Interviewer: What is the target, and where does the binder sit?

Designer: It is the bacterial UPF0102 protein SAMN04515665_12145. A 71-residue minibinder covers a largely hydrophobic stretch of its strands, along with adjoining loops and part of a helix. All structures here, and all verdicts on whether binding rises, falls or holds, are computed rather than measured.

Interviewer: The target sequence is: MPPTTELGARGERIAVAYLTDAGLRVLDRNWRCREGELDLVARDGDALVFCEVKTRRGTGYGHPVEAVTPAKRRRIRVLAQRWLAAHDDHAPVVRFDVVGVLVRPERPAVVTHLRGAFS

The starting binder, our first baseline, is: MPRYQEFNRAELEEFERRTLAELRRRGASQEVLDLTAEDFAFFFATGAMFAEPGATVTIDVDAFLDELDAQ

Computed backbone of the complex, before any changes:
Amino acid sequence: MPPTTELGARGERIAVAYLTDAGLRVLDRNWRCREGELDLVARDGDALVFCEVKTRRGTGYGHPVEAVTPAKRRRIRVLAQRWLAAHDDHAPVVRFDVVGVLVRPERPAVVTHLRGAFS
Amino acid sequence: MPRYQEFNRAELEEFERRTLAELRRRGASQEVLDLTAEDFAFFFATGAMFAEPGATVTIDVDAFLDELDAQ
Repeated sequence: MPPTTELGARGERIAVAYLTDAGLRVLDRNWRCREGELDLVARDGDALVFCEVKTRRGTGYGHPVEAVTPAKRRRIRVLAQRWLAAHDDHAPVVRFDVVGVLVRPERPAVVTHLRGAFS
Repeated sequence: MPRYQEFNRAELEEFERRTLAELRRRGASQEVLDLTAEDFAFFFATGAMFAEPGATVTIDVDAFLDELDAQ
């Protein structure tokens, strides 16, 4: 399921800015096929990176960040295969990352990046 | 000095410990301590998805530390 329209969209914009600043080239956002949606697809040198974006608003109520469950990981792998097929891409390395974005009132957003979160 | 620093789990635990200890030493308010703890809880929640030994979480340390110094 996509995040709430406003918060999720903001989190994705922040994640794209972070990844670009970190030297990755974002290739696709919110790529959809019959099986679902990939949040971000990016290139990091020789690696093609499929990145899940997790966004939370810091309100002091401590809402937990949802984990990427084994079922979700399997779905992301299927979606990655579909993306590769659709784009005729020959990446020597495929990597699955997570970017966490904490949006805070009147403070800069905090970005975390888990490189190679799963394989 | 890189803007982004990578942390394995043990390094992140140590970073949290040192950050909170320094804030307490400076006399930071409970509100600042709570907000900082919330930031770390988020870092660890992201890192709880470590599926591989040796995986790391990268944090925008410059932005984070600059904010702490403003307290």

Each round is compared with the baseline, the best design so far. What does Glu52Gln do in the binder's loop?

Designer: It is predicted to be tolerated, and the baseline stays. Glutamate hydrogen-bonds to the target's Ser119, whereas glutamine reaches the backbone of its Gly116. Exchanging one polar link for another appears to be an even trade.

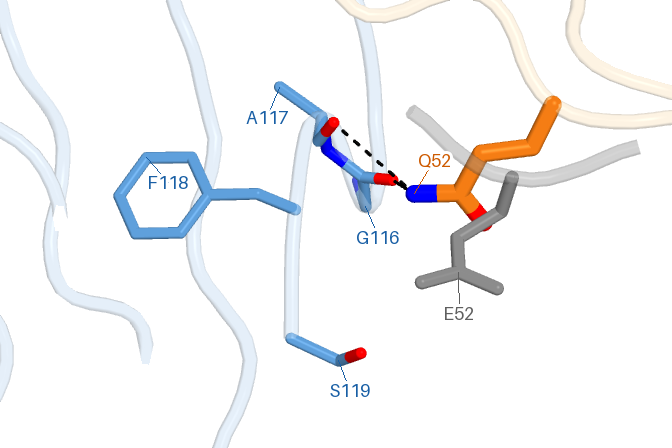
Glu52Gln is shown near target Gly116 and Ser119, with the old side chain gray, the new one orange and target residues blue. Only one of the repeated predictions is pictured each time, with dashes for its possible hydrogen bonds; the text follows the consensus of the predictions, so the two can differ.

Interviewer: And Ile59Tyr, in the second strand?

Designer: That mutation is computed to be unfavorable. Isoleucine only grazes the target's Val111 and Thr112. The tyrosine cannot be placed reliably, so contacts offer no explanation.

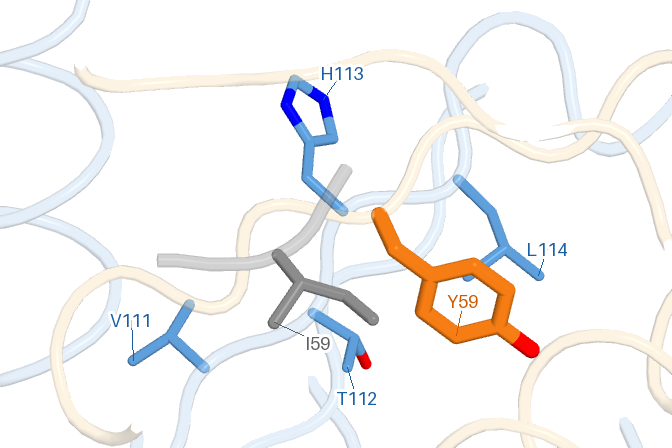
Ile59Tyr is shown with target residues Val111 through Leu114.

Interviewer: What about Phe43Ile, in the second helix?

Designer: The modelled interface improves greatly, and this becomes the baseline. Phenylalanine lies against the target's Val110 and Thr112; isoleucine keeps only Val110. Although some other contacts go, binder Asp39 now meets target Leu102 and Val110, and binder Val57 meets target Leu114. A smaller hydrophobic side chain may let its neighbors settle closer.

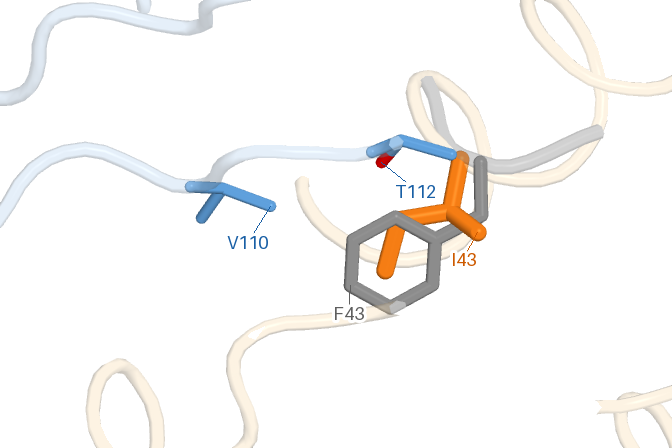
Phe43Ile is shown beside target Val110 and Thr112.

Interviewer: How does Tyr4Ile + Ala45Trp fare, in the first strand and second helix?

Designer: It is predicted to be severely damaging. Ile4 retains contact with the target's Tyr18 but has no hydroxyl to hydrogen-bond with its Asp21. Trp45 rests on target Pro64, whereas alanine rests on Val65. The lost bond, the added bulk or both could be responsible.

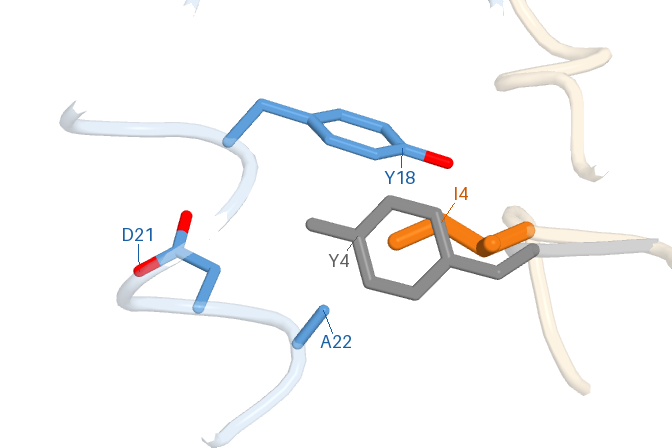
Tyr4Ile is shown with target Tyr18, Asp21 and Ala22.

Interviewer: And Ala45Tyr on its own?

Designer: The modelled interface deteriorates sharply. Tyrosine keeps alanine's contact with target Val65 and even hydrogen-bonds to its backbone, but binder Thr46 and Val57 lose contact with target Thr112. I infer that a large ring here shifts the binder on the strands, which a new hydrogen bond cannot repay.

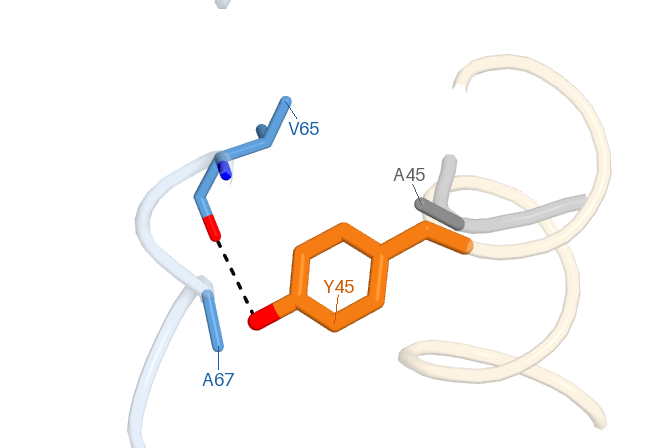
Ala45Tyr is shown next to target Val65 and Ala67.

Interviewer: Back in the second strand, what does Ile59Phe do?

Designer: It is computed to be highly unfavorable. Like isoleucine, the ring only brushes the target, while the backbone hydrogen bond between binder Asp60 and target Val111 disappears. Given the tyrosine result too, aromatic bulk may disturb the way this strand pairs with the target's.

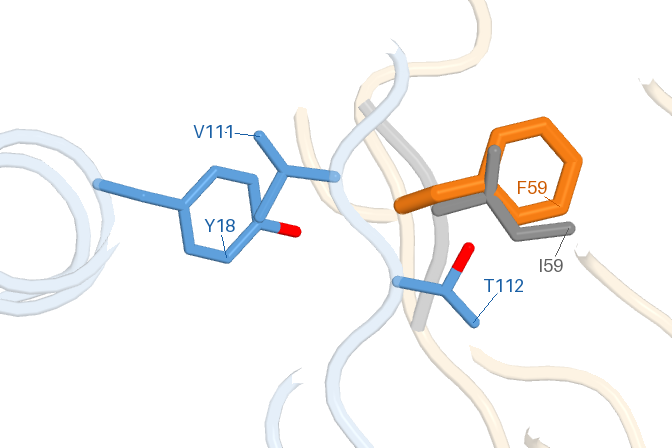
Ile59Phe is shown with target Tyr18, Val111 and Thr112.

Interviewer: What happens with Asp39Val + Ile43Ser, both in the second helix?

Designer: The pair is predicted to be damaging. Valine preserves aspartate's contacts with target Leu102 and Val110 but gives up its salt bridges to Arg104 and Arg107. Serine exchanges hydrophobic contact with target Val110 for a hydrogen bond to Thr112. Either trade could be costly.

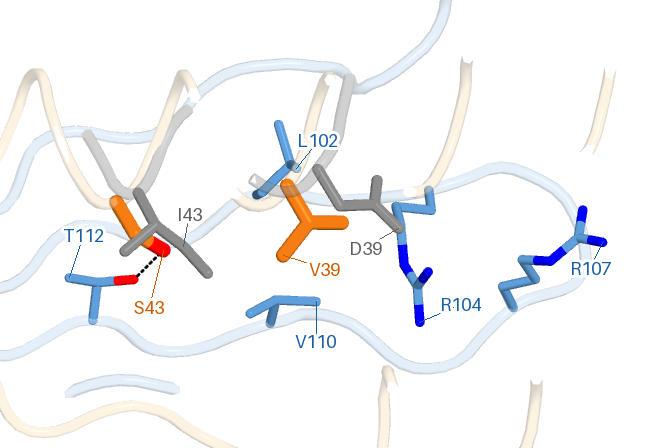
Asp39Val + Ile43Ser is shown among target Leu102, Arg104, Arg107, Val110 and Thr112.

Interviewer: And Glu38Asp, in the same helix?

Designer: The modelled interface deteriorates. Both acids touch the target's Gly60, but the hydrogen bond moves from that residue's backbone to Tyr61's, and binder Asp39 loses contact with target Val110. Since the charge is unchanged, side-chain reach may matter here.

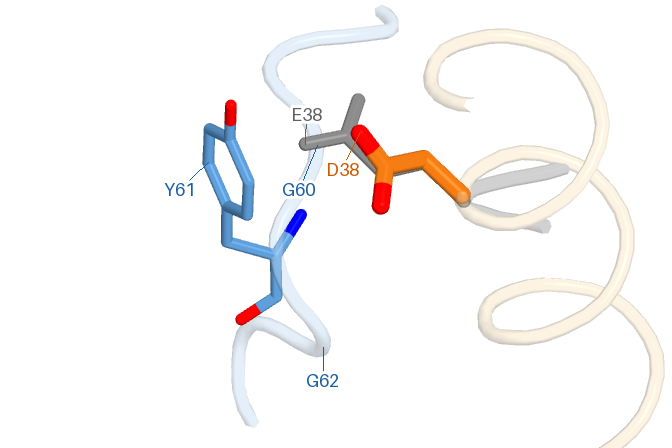
Glu38Asp is shown beside target Gly60, Tyr61 and Gly62.

Interviewer: One position along, how does Asp39Arg do?

Designer: It is computed to be strongly unfavorable. Aspartate's salt bridges to the target's Arg104 and Arg107 vanish, and a positive charge now sits close to Arg104. Repulsion probably compounds the lost attraction. The backbone bond from binder Asp60 to target Val111 also goes.

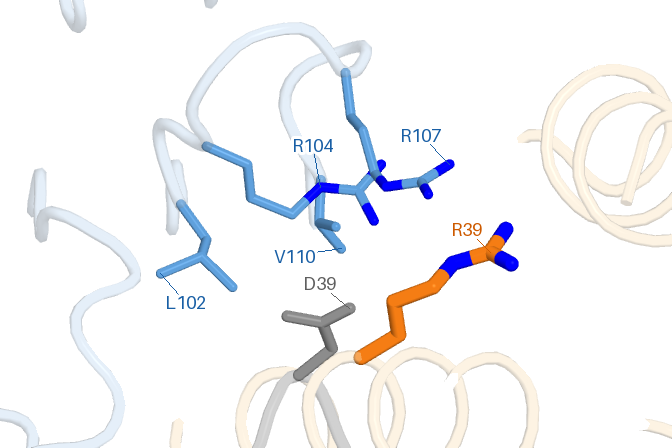
Asp39Arg is shown with target Leu102, Arg104, Arg107 and Val110.

Interviewer: What of Phe42Trp + Ile59Trp?

Designer: This round is predicted to be very damaging. In the baseline, Phe42 reaches from the second helix to the target's Arg56, Val65, Gly100, Val101 and Leu102, while Ile59 hardly meets the target. Neither tryptophan has a dependable modelled position, so crowding is only a guess.

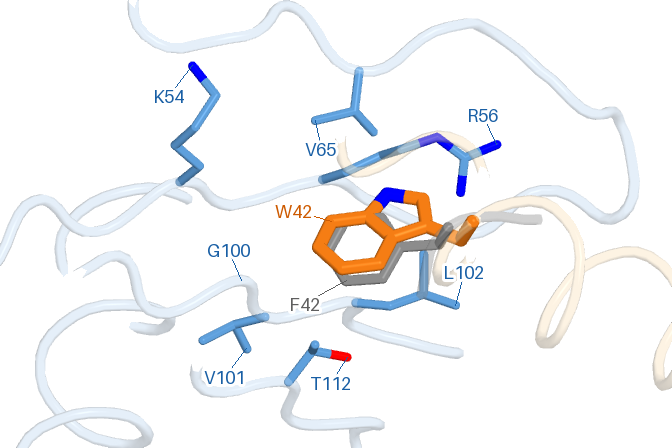
Phe42Trp is shown amid target residues including Arg56, Val65, Gly100 and Leu102.

Interviewer: And Asp39Glu + Glu67Trp, in the second and third helices?

Designer: The modelled interface deteriorates badly. Glu39 keeps the salt bridges to target Arg104 and Arg107, and Trp67 leans on Arg107, which Glu67 only skims. Those contacts don't explain the result. Farther off, binder Glu38 and Ala45 lose their packing against target Gly60 and Val65, so the second helix may be displaced.

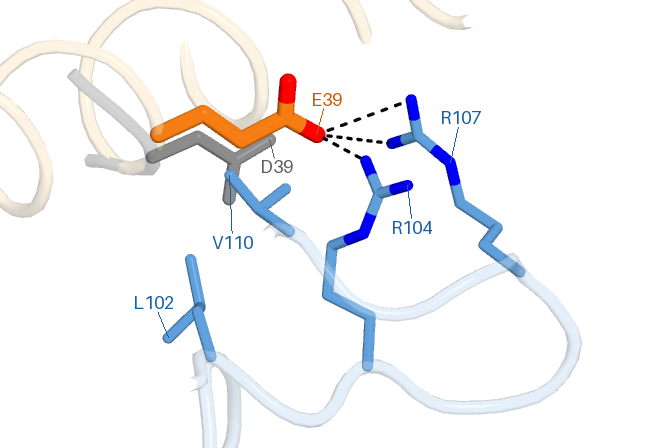
Asp39Glu is shown near target Leu102, Arg104, Arg107 and Val110.

Interviewer: What does Leu35Val do, earlier in the second helix?

Designer: It is computed to be unfavorable. Both side chains make only glancing contact with target Arg107, yet binder Arg3 loses its salt bridge to target Asp21, and binder Glu38 its hydrogen bond to target Gly60. Valine generally suits helices less well than leucine, so the effect may be indirect.

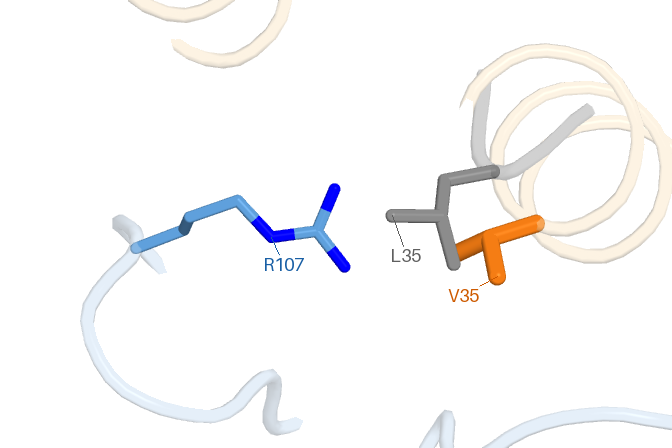
Leu35Val is shown with target Arg107.

Interviewer: How about Arg3Glu + Met49Glu, in the opening loop and second helix?

Designer: They are predicted to be severely damaging together. Position 3 loses its salt bridge to target Asp21 and finds no stable partner. Methionine lies against target Lys54, Val65 and Val98, whereas Glu49 meets only Ala67. Acids plausibly suit neither an acidic neighbor nor a mostly nonpolar patch, but their effects cannot be separated.

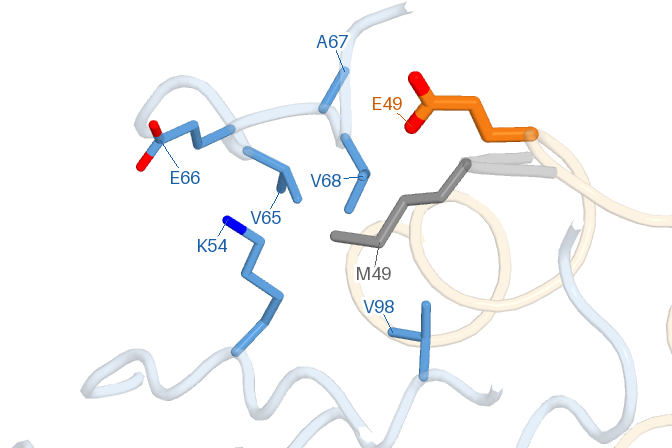
Met49Glu is shown with target residues including Lys54, Val65, Ala67 and Val98.

Interviewer: And Asp39Gly + Phe50Trp, in the second helix and the loop after it?

Designer: The modelled interface deteriorates. Trp50 keeps phenylalanine's contacts with target Leu114 and Ala117 and adds Val68, Val98 and Phe118. Gly39, however, forfeits the salt bridges to the target's arginines and may loosen the helix. That could mask a benefit from tryptophan, which is not tested alone.

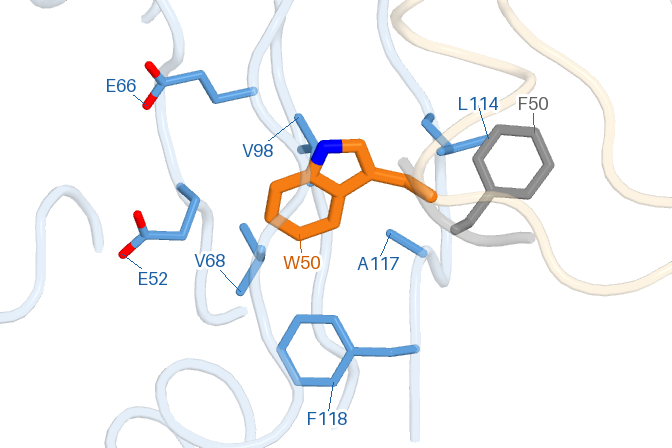
Phe50Trp is shown among target residues including Val68, Val98, Leu114, Ala117 and Phe118.

Interviewer: What comes of Thr46Ile + Phe50His, in that same helix and loop?

Designer: The pair is predicted to be advantageous and joins Phe43Ile in the baseline. Threonine touches target Thr112, while isoleucine also reaches Val98 and Gly100, a nonpolar surface that should suit it. Histidine retains contact with target Leu114 and Ala117 and adds a hydrogen bond to the Gly116 backbone. Either mutation, or both, may supply the gain.

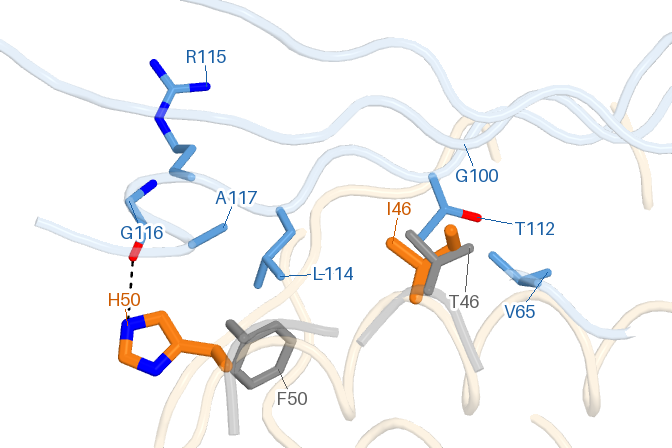
Thr46Ile + Phe50His is shown with target residues including Gly100, Thr112, Leu114, Gly116 and Ala117.

Interviewer: And Asp66Glu, in the third helix?

Designer: It is computed to be neutral, so the baseline keeps aspartate. The longer glutamate turns a faint touch on target Pro108 into fuller contact, which apparently adds little.

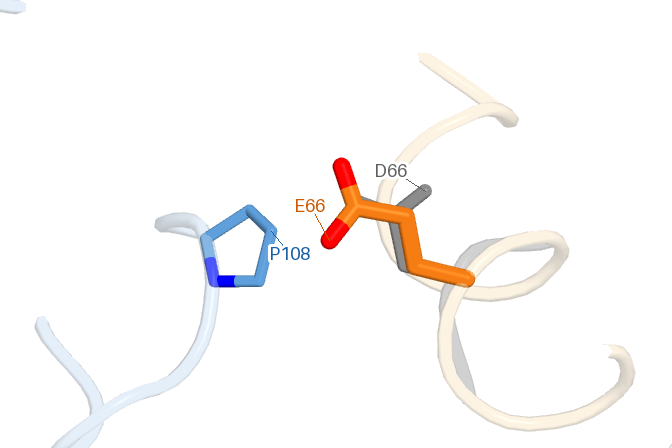
Asp66Glu is shown beside target Pro108.

Interviewer: How does Gly47Leu + Phe64Ile fare, in the second and third helices?

Designer: The modelled interface improves, and both mutations are carried forward. Their own contacts don't show why: position 47 still only grazes target Leu114, and position 64 still rests on target Val110. Binder Val57 does gain contact with target His113. Leucine may steady the helix, or isoleucine may fit more comfortably.

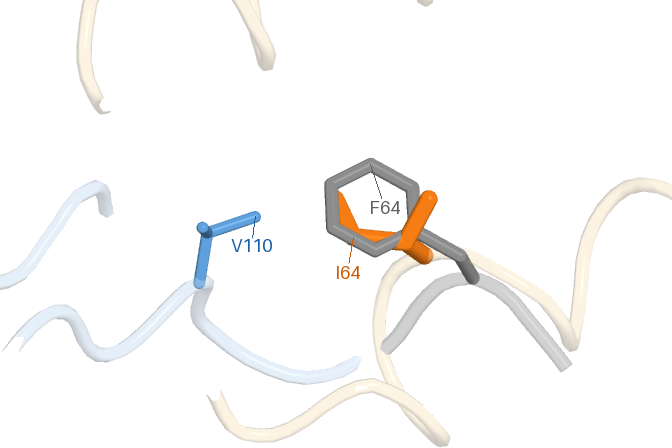
Phe64Ile is shown next to target Val110.

Interviewer: What about Tyr4Phe + His50Asn?

Designer: The combination is predicted to be tolerated, leaving the baseline unchanged. Phe4 stays against target Tyr18 but loses tyrosine's contact and hydrogen bond with Asp21. Asn50 reproduces histidine's contacts, including the bond to the target's Gly116 backbone. This suggests that neither the hydroxyl at 4 nor a ring at 50 is essential, though opposing effects could cancel.

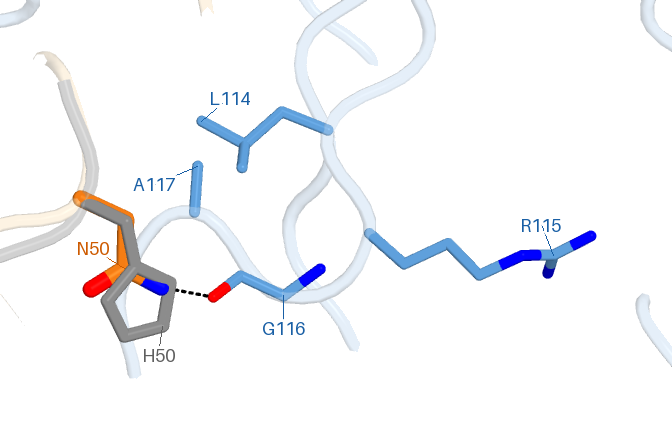
His50Asn is shown with target residues Leu114 through Ala117.

Interviewer: Which design ranks best overall?

Designer: The one carrying Phe43Ile + Thr46Ile + Gly47Leu + Phe50His + Phe64Ile. Its interface is confidently modelled and is computed to be far more favorable than the starting one.

Its sequence is: MPRYQEFNRAELEEFERRTLAELRRRGASQEVLDLTAEDFAFIFAILAMHAEPGATVTIDVDAILDELDAQ

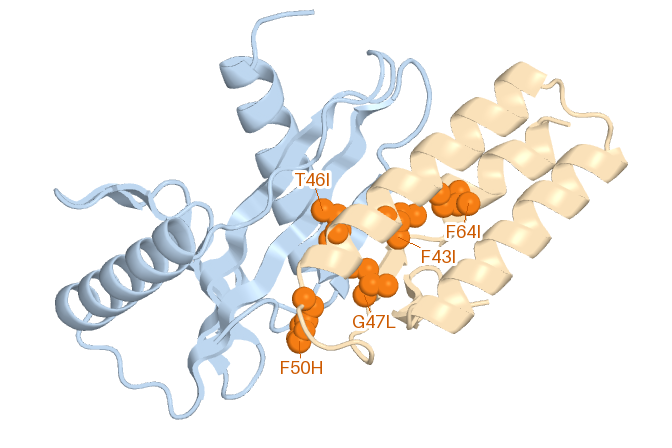
The whole final complex is shown with the target pale blue, the binder pale orange and side chains that differ from the start as orange spheres.

Interviewer: So what does this target want from a binder?

Designer: The predictions favor a second helix with a closely fitted hydrophobic face. Binder Phe42, Ile43, Ile46 and Met49 cover the target's Val65, Val98, Gly100, Leu102 and Val110, with a small alanine at binder position 45. Beside them, the binder's short, acidic Asp39 pairs with target Arg104 and Arg107.

Around that core, binder Thr58 and Asp60 make backbone hydrogen bonds to target His113 and Val111, and binder Ile64 adds nonpolar contact with target Val110. The best-ranked designs have an aromatic ring at position 4 against target Tyr18, leucine at 47, and a hydrogen-bond donor at 50 for target Gly116.

Interviewer: And what should a binder avoid?

Designer: The predictions disfavor aromatic rings at binder positions 45 and 59, a positive charge at 39, and the shorter valine at 35 or aspartate at 38. Removing the charge at 39, enlarging 42, or placing acids at 3 and 49 also looks risky, although that evidence comes from paired mutations. Extra local contact often comes with losses elsewhere, so the predictions favor side chains that let the helix and strand sit against the target together.